# Side-chain swaps in a minibinder against a universal stress protein

The target was a universal stress protein from Desulfonatronovibrio, or possibly one domain of it. Its binding site combined a β-strand near the C-terminus with the helices and loops on either side.

Target sequence: MQKILIAVDESKNSLSAVQYVANIVRPDKVFITLLNILDTPPNLDSQPTIHPFFKSKLQELKGQSGAQLKIMEEVLSEYCRILREAGIPADSIQVRTQSARDGIARDIISEAREGQHDTVVLGRRGVTGMEKILLGSISSKIVKSIKNCSVWIIDRQ

Starting minibinder, 86 residues: MKKAFLRLNPDNLSKNLTIIIKGPSKKDSEEASFDDAAKKLKGDEVLIAFPFKDIDTLEKLRERSKESGNPIREKAIETILNAIKQ

Structure prediction before any mutation:
């Protein structure tokens, strides 16, 4: 049984990371945690890296109270659907959303350690990533600091 | 703890693989090596940062990867083992 933590947001890179994991795992021998760390509300209008699939939902909710949480609920639901369509049992998928405590990268490392995960999977860049930056700041911090599991960076389109 | 930085093509694990192994010091050199590998990353590839302790631990992890049906992790560990046994 392998334990995989996928740190996700609403970006293209996060969706690609979830799709990648769904394609490569044995569904009867994996436990997956989808982790989202809320640090600040994303600026919905200035997020060009958000996956187009979520843009229509974003526009429907723009200006509503709690719109960010509703968008993240839709995002995580879609990621769960992708994993379940790959045959992964619902009991083998854990979804966690939590507020940032010690910084997003440190919180991801702590969750990976506390949950005894073998692998942390990330998109190359998050929603706020810039095209010219090689790795997002969160991914770089995790790669630099993590000691007890492997880190996989996915940049598939 | 050492780290291996690997660039793998999951659809063709027999292609040339990039591997860099760094010792347990000098964080700046580890980051630069990972950045160099990331510059060459193609859309059909996975970039892996793999911390490891010793050969015995890697062999156990390779067996677990085989049992769980994770050929990419298995290949990554095999590549690391081949590099450190040379």
């Amino acid at each position: 049984m392998q334990k995989i933590l996928i740190a996700v947001d609403e970006s293209k890179n996060s969706l690609s990371a979830v799709q990648y994991v769904a394609n490569i795992v044995r569904p009867d021998k994996v436990f997956i945690t989808l982790l989202n760390i809320l640090d600040t509300p994303p600026n919905l209008d200035s997020q060009p890296t958000i996956h187009p699939f979520f843009k229509s939902k974003l526009q429907e909710l723009k200006g509503q109270s709690g719109a960010q949480l509703k968008i993240m609920e839709e995002v995580l639901s879609e990621y769960c659907r992708i994993l379940r369509e790959a045959g992964i049992p619902a009991d083998s998928i854990q979804v966690r959303t939590q507020s940032a405590r010690d910084g997003i990268a440190r919180d991801i490392i702590s969750e990976a350690r506390e949950g005894q995960h073998d692998t942390v999977v990330l998109g190359r860049r998050g929603v706020t990533g810039m095209e010219k930056i090689l790795l997002g700041s969160i991914s770089s911090k995790i790669v630099k600091s993590i000691k007890n599991c492997s880190v996989w960076i996915i940049d598939r389109q | 703890m050492k780290k291996a930085f690997l660039r793998l093509n999951p659809d063709n694990l027999s292609k040339n693989l990039t591997i860099i192994i760094k010792g347990p010091s000098k964080k700046d050199s580890e980051e630069a090596s990972f950045d160099d590998a990331a510059k060459k990353l193609k859309g059909d590839e996975v970039l892996i940062a793999f911390p490891f302790k010793d050969i015995d631990t890697l062999e156990k992890l390779r067996e677990r990867s085989k049992e769980s049906g994770n050929p990419i992790r298995e290949k990554a560990i095999e590549t690391i083992l081949n590099a450190i046994k040379q």

The binder's third strand paired with the target's strand through backbone hydrogen bonds to target Val151 and Ile153. Its first helix lay against target Leu134, Leu135 and Val143, and its third helix against target Ile24 and Trp152.

All structures and binding outcomes here were predicted by computer, not measured. Each mutant was made from, and compared with, the best design so far, called the reference.

## 1. D35V and P51D

Binder Asp35, in the first helix, rested on target Leu134, while Pro51, in the third strand, met target Lys147 and Cys149. With both swapped, predicted affinity fell sharply, and the starting design remained the reference. No reliable binding mode emerged. Losing proline's rigid ring may have loosened the paired strand, though D35V could also have been responsible.

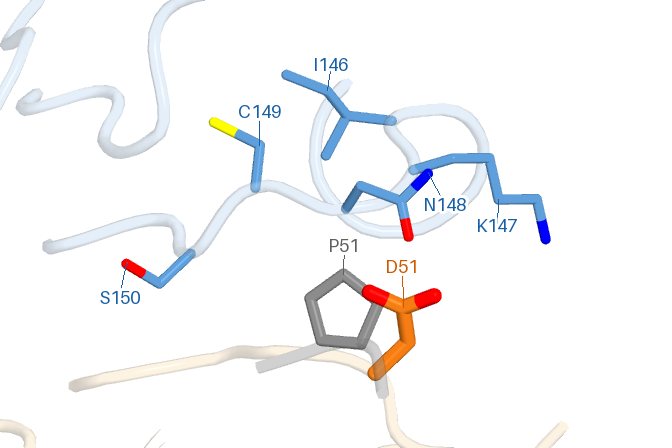
P51D beside target Ile146 to Ser150, with the old side chain in gray, the new one in orange and target residues in blue. Each close-up shows one of several predicted models, with close polar atoms joined by dashes; the text counts only contacts that most of the models share.

## 2. M1A and E67D

The binder's Met1 only grazed target Asn148, as Glu67 in its second helix did target Lys29. The pair was predicted to be strongly deleterious and was dropped. The mutant could not be placed with confidence, a result that such faint contacts did not explain.

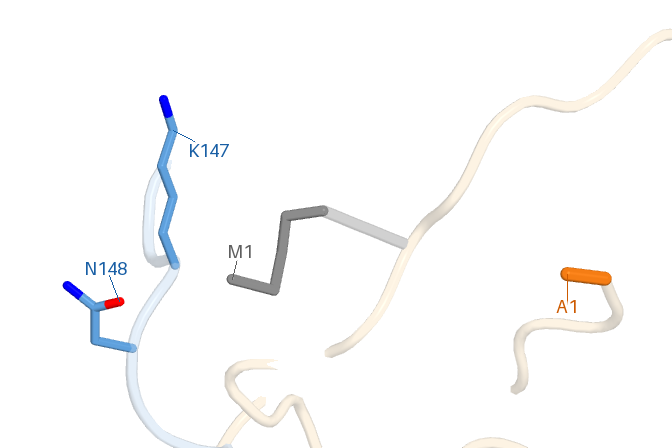
M1A, overlaid on the reference pose, near target Lys147 and Asn148.

## 3. F34H and I48L

Phe34, in the binder's first helix, sat among target Leu135, Val143 and Ile153, and Ile48, in its third strand, leaned on target Trp152. Predicted affinity fell steeply, so neither swap was kept. The complex became uncertain. A smaller, polar histidine probably suited that hydrophobic patch poorly, although leucine's weaker preference for strands may also have mattered.

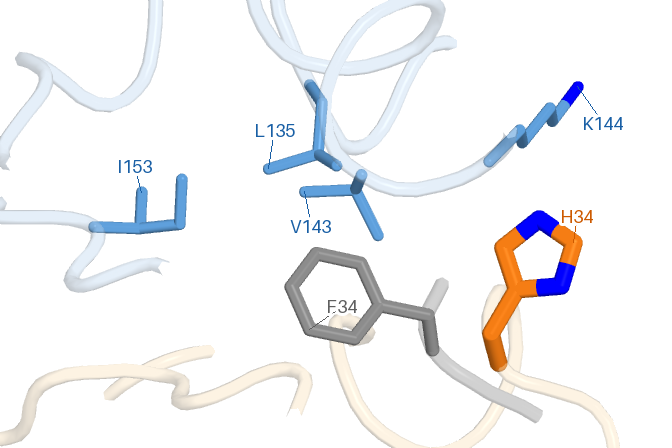
F34H with target Leu135, Val143, Lys144 and Ile153.

## 4. M1L and G43S

Both swaps lay in binder loops, where Met1 brushed target Asn148 and Gly43 just reached target Asp155 and Arg156. The mutant was discarded after a large fall in predicted affinity, with no convincing arrangement on the target. Glycine may have allowed a turn that serine resisted, but the contacts offered no explanation.

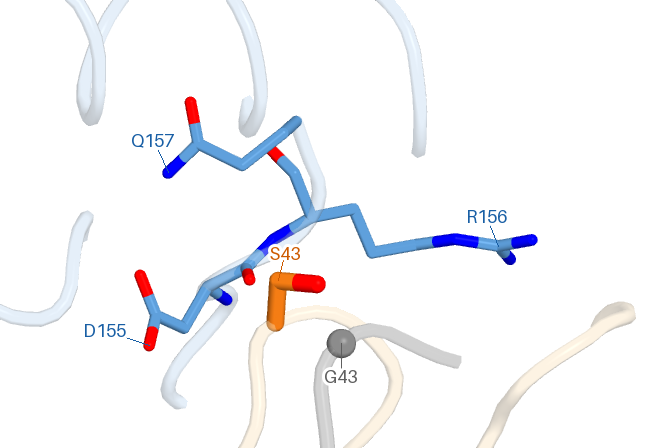
G43S, superimposed on the reference pose, near target Asp155, Arg156 and Gln157.

## 5. A49H

Binder Ala49, in the third strand, touched target Val143 and made a main-chain hydrogen bond with target Val151. Histidine here was predicted to be highly deleterious, and alanine stayed. No dependable complex was found. Most likely the strand pairing left room for a methyl group but not for an imidazole ring.

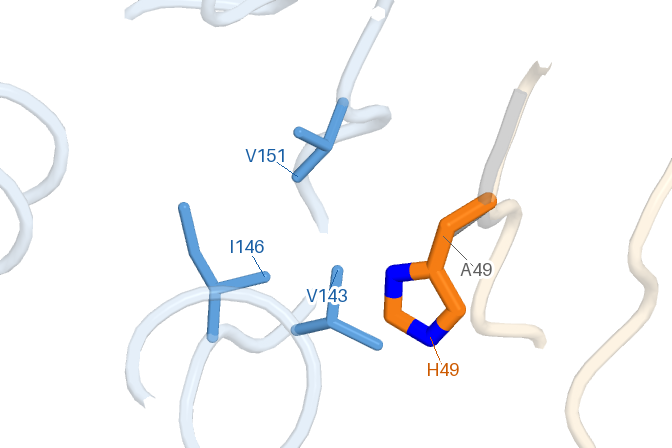
A49H among target Val143, Ile146 and Val151.

## 6. N70Y

Asn70, in the loop before the binder's third helix, lay against target Gln2 and hydrogen-bonded to it. Predicted affinity fell far below that of the reference, which was retained. Tyrosine's contacts could not be established, but its long, bulky side chain probably could not reproduce the close bond made by the amide.

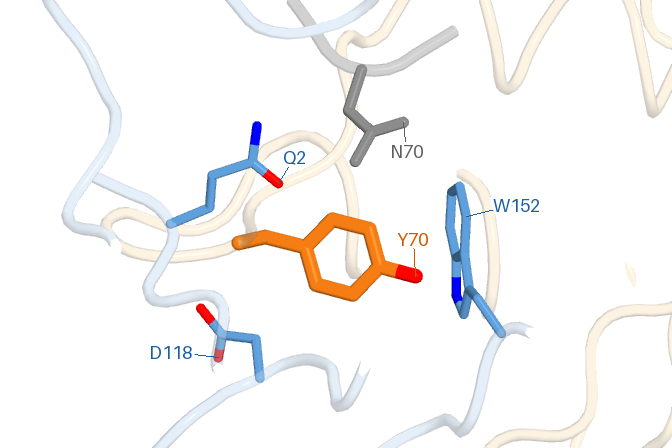
N70Y, laid onto the reference pose, with target Gln2, Asp118 and Trp152.

## 7. F5M and K39E

Phe5, in the binder's first strand, skimmed target Val143, and Lys39, in its first helix, lay on target Leu134. Together the swaps were predicted to be severely deleterious and were set aside. The binder had no trustworthy placement. Either the lost aromatic ring or the reversed charge could have been the cause.

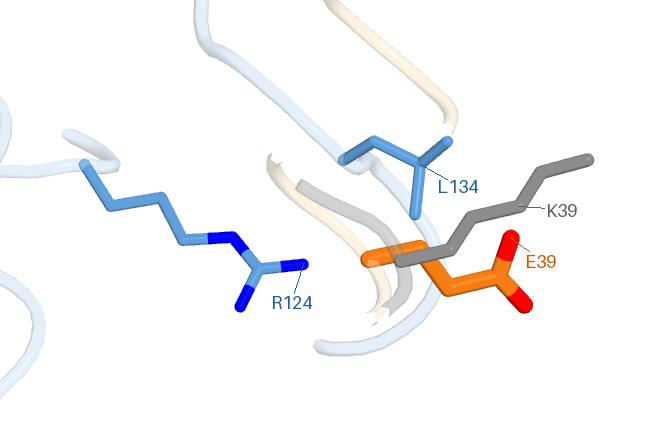
K39E beside target Arg124 and Leu134.

## 8. V46A and L47M

In the binder's third strand, Val46 nestled against target Tyr20, Trp152 and Ile154, while Leu47 paired its backbone with target Ile153. A steep fall in predicted affinity left the reference unchanged. No clear binding mode remained. Alanine plausibly left the hydrophobic patch underfilled, though its effect could not be separated from that of L47M.

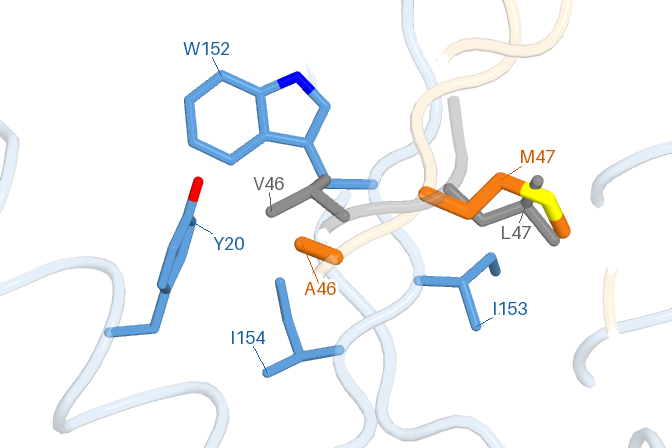
V46A and L47M with target Tyr20, Trp152, Ile153 and Ile154.

## 9. K27R

Lys27, in a binder loop, made only glancing contact with target Lys144. The swap was predicted to be essentially neutral and was not carried forward. Arginine found no lasting partner. Elsewhere, binder Ala38 gained contact with target Leu135, and binder Arg73 lost its packing against target Asp118. Exchanging one positive side chain for another at the rim probably mattered little.

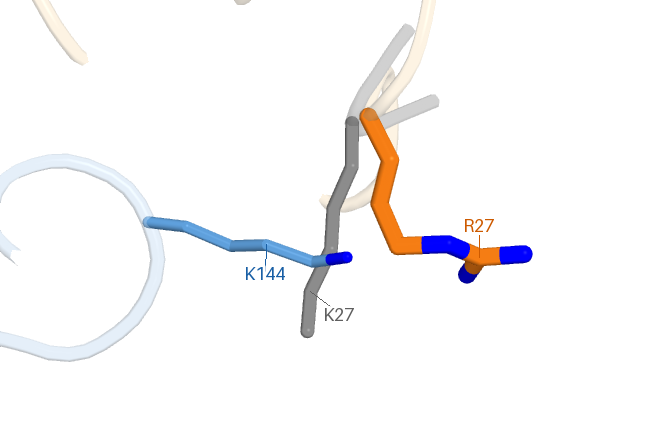
K27R near target Lys144.

## 10. I72V

Ile72, in the binder's third helix, rested against target Ile24 and Trp152. With valine, predicted affinity rose, and this mutant became the reference.

Val72 kept the contact with Trp152 but not with Ile24. Binder Ala38 picked up target Leu135, while binder Phe34 and Arg73 lost their packing against target Ile153 and Asp118, respectively. These changes did not readily explain the gain. Perhaps a shorter side chain, still branched and hydrophobic, let the helix settle more comfortably against the tryptophan.

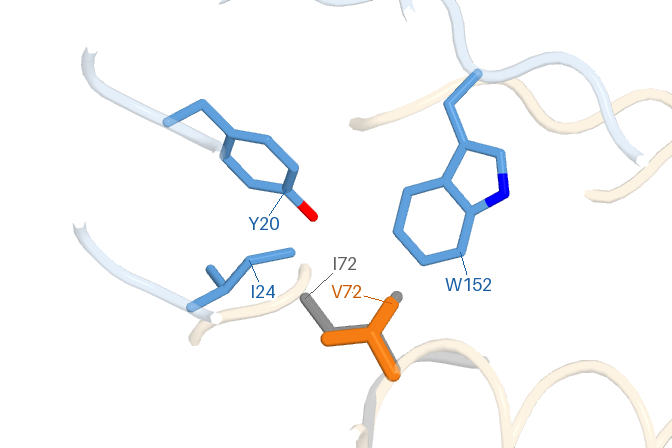
I72V with target Tyr20, Ile24 and Trp152.

## 11. K3I and E45D

Lys3, in the binder's first strand, hydrogen-bonded to the backbone of target Lys144, and Glu45, in its third strand, lightly touched target Ile153 and Asp155. Predicted affinity fell, so the I72V design stayed as the reference.

The binder shifted on the target. Ile3 met target Val143, and Asp45 touched target Tyr20, formed a salt bridge with Arg156 and paired its backbone with Asp155. Binder Arg7 also bridged to Asp155, and binder Pro10 reached target Ile24. However, binder Phe34 left target Leu135, and binder Pro51 left target Lys147 and Cys149. New salt bridges at one end of the strand apparently did not repay the lost hydrogen bond and packing elsewhere.

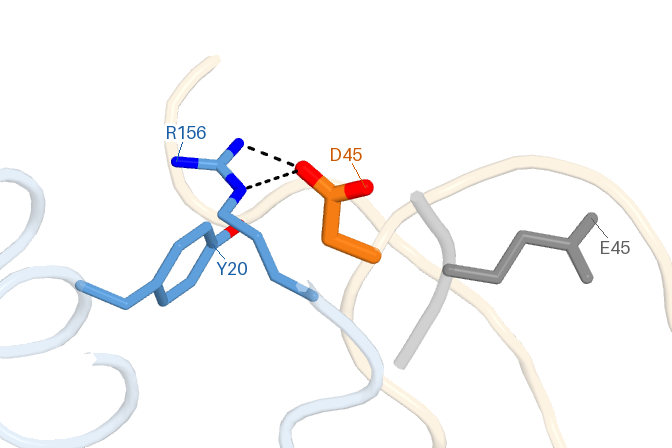
E45D beside target Tyr20 and Arg156.

## 12. K39R and E45I

Binder Lys39 leaned on target Leu134, and binder Glu45 sat at the fringe of target Ile153 and Asp155. This combination was predicted to be strongly deleterious and was rejected. It yielded no credible complex. Arginine preserved a charge whereas isoleucine removed one, but neither swap was tested alone, so the cause remained open.

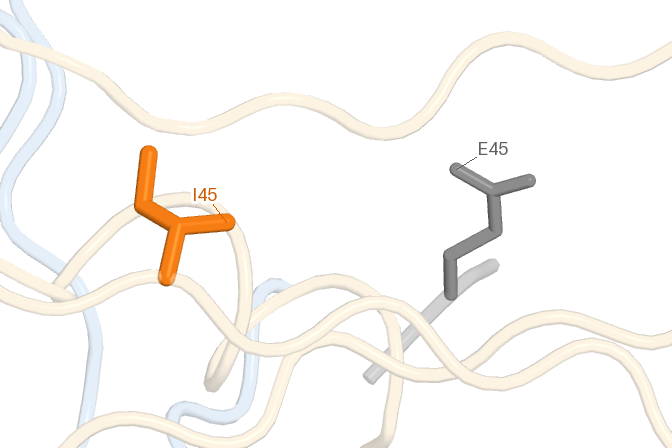
E45I, overlaid on the reference pose, with no target residue close enough to draw.

## 13. P51E

Binder Pro51, which lay against target Lys147 and Cys149, was now swapped by itself. Predicted affinity fell heavily, and proline was kept. As with the mutant carrying P51D, the binder could not be reliably positioned. Both results suggested that this target loop favored a compact, rigid ring over a carboxylate, despite the nearby lysine.

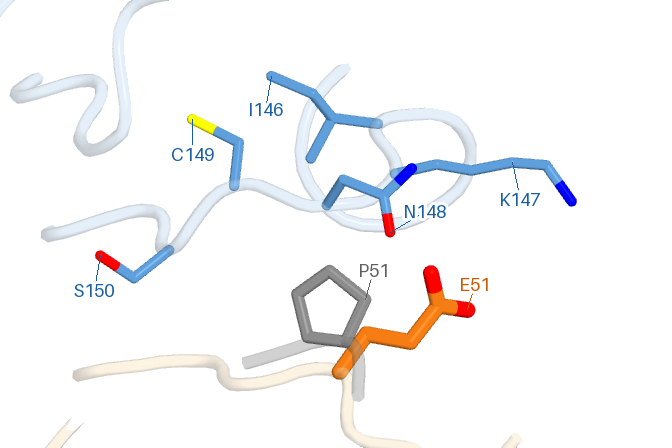
P51E alongside target Ile146 to Ser150.

## 14. F5R

Binder Phe5 had only marginal contact with target Val143. Arginine was predicted to be very deleterious and was not adopted. No well-defined complex resulted. The phenyl ring may have supported the binder's own core beneath the interface, which would also fit the earlier mutant containing F5M.

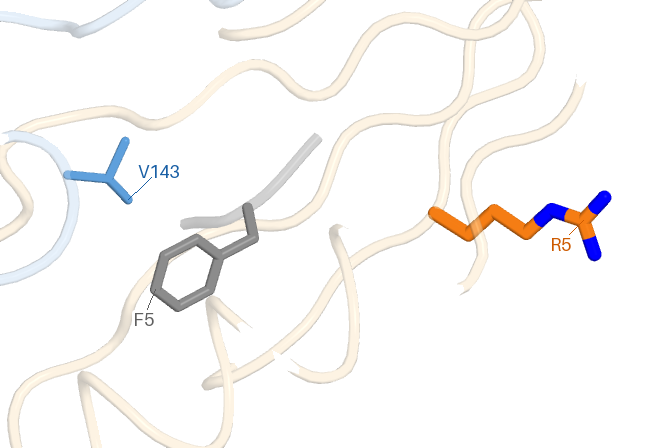
F5R, superimposed on the reference pose, near target Val143.

## 15. P10L and V46I

Pro10, in a binder loop, touched target Tyr20, and binder Val46 lay against target Tyr20, Trp152 and Ile154. The pair was predicted to be highly beneficial, making this mutant the reference.

Leu10 packed against target Tyr20, Ile154 and Arg156, and its backbone hydrogen-bonded to Tyr20. Ile46 kept Trp152 and Ile154 but gave up Tyr20. Binder Phe34 regained target Ile153, binder Leu41 met target Ile153 and Asp155, and the first helix lost its contacts with target Leu134 and Leu135. The larger side chains probably filled the hydrophobic patch better, and replacing proline freed a backbone NH that may have supplied the new bond. Neither swap could be credited alone.

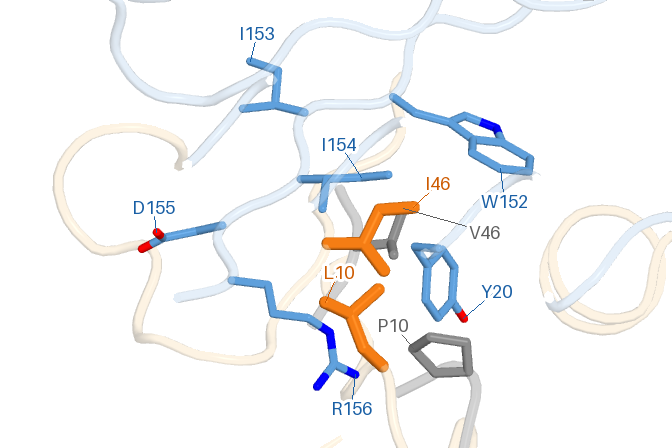
P10L and V46I with target Tyr20 and Trp152 to Arg156.

## The resulting design and the target's preferences

The best design carried P10L, V46I and I72V. Its interface was confidently modelled, and its predicted affinity stood far above that of the start.

Final sequence: MKKAFLRLNLDNLSKNLTIIIKGPSKKDSEEASFDDAAKKLKGDEILIAFPFKDIDTLEKLRERSKESGNPVREKAIETILNAIKQ

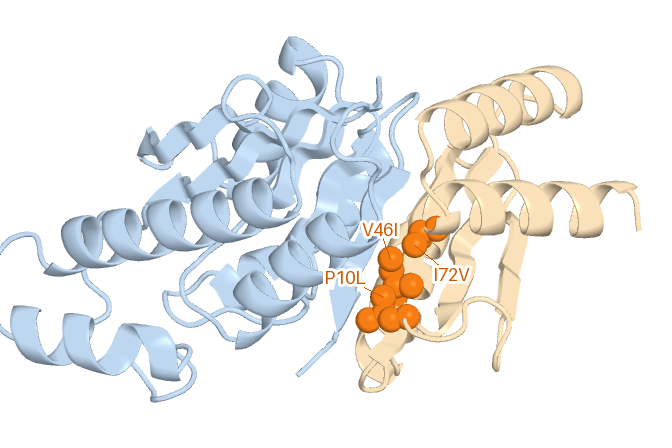
The whole final complex, with the target in pale blue, the binder in pale orange and side chains that differ from the start as orange spheres.

The predictions favored a binder built around strand pairing, with its residues 44, 45, 47 and 49 bonded to the backbone of target Asp155, Ile153 and Val151. On one side, the target patch of Tyr20, Ile24, Trp152 and Ile154 suited branched hydrophobic side chains: binder Leu10 and Ile46 together, Ile48, and the smaller Val72, which in the final complex reached Tyr20, Ile24 and Trp152. On the other, target Val143 suited binder Ala49, with the aromatic Phe5 and Phe34 close by.

At the edges, the predictions favored keeping binder Pro51 against target Cys149 and the short amide of binder Asn70 against target Gln2. Single swaps argued against bulk at binder positions 49 and 70, an acid at 51 and a positive charge at 5. Paired swaps cautioned, less firmly, against a polar residue at 34, a smaller one at 46, and trading established packing for extra salt bridges.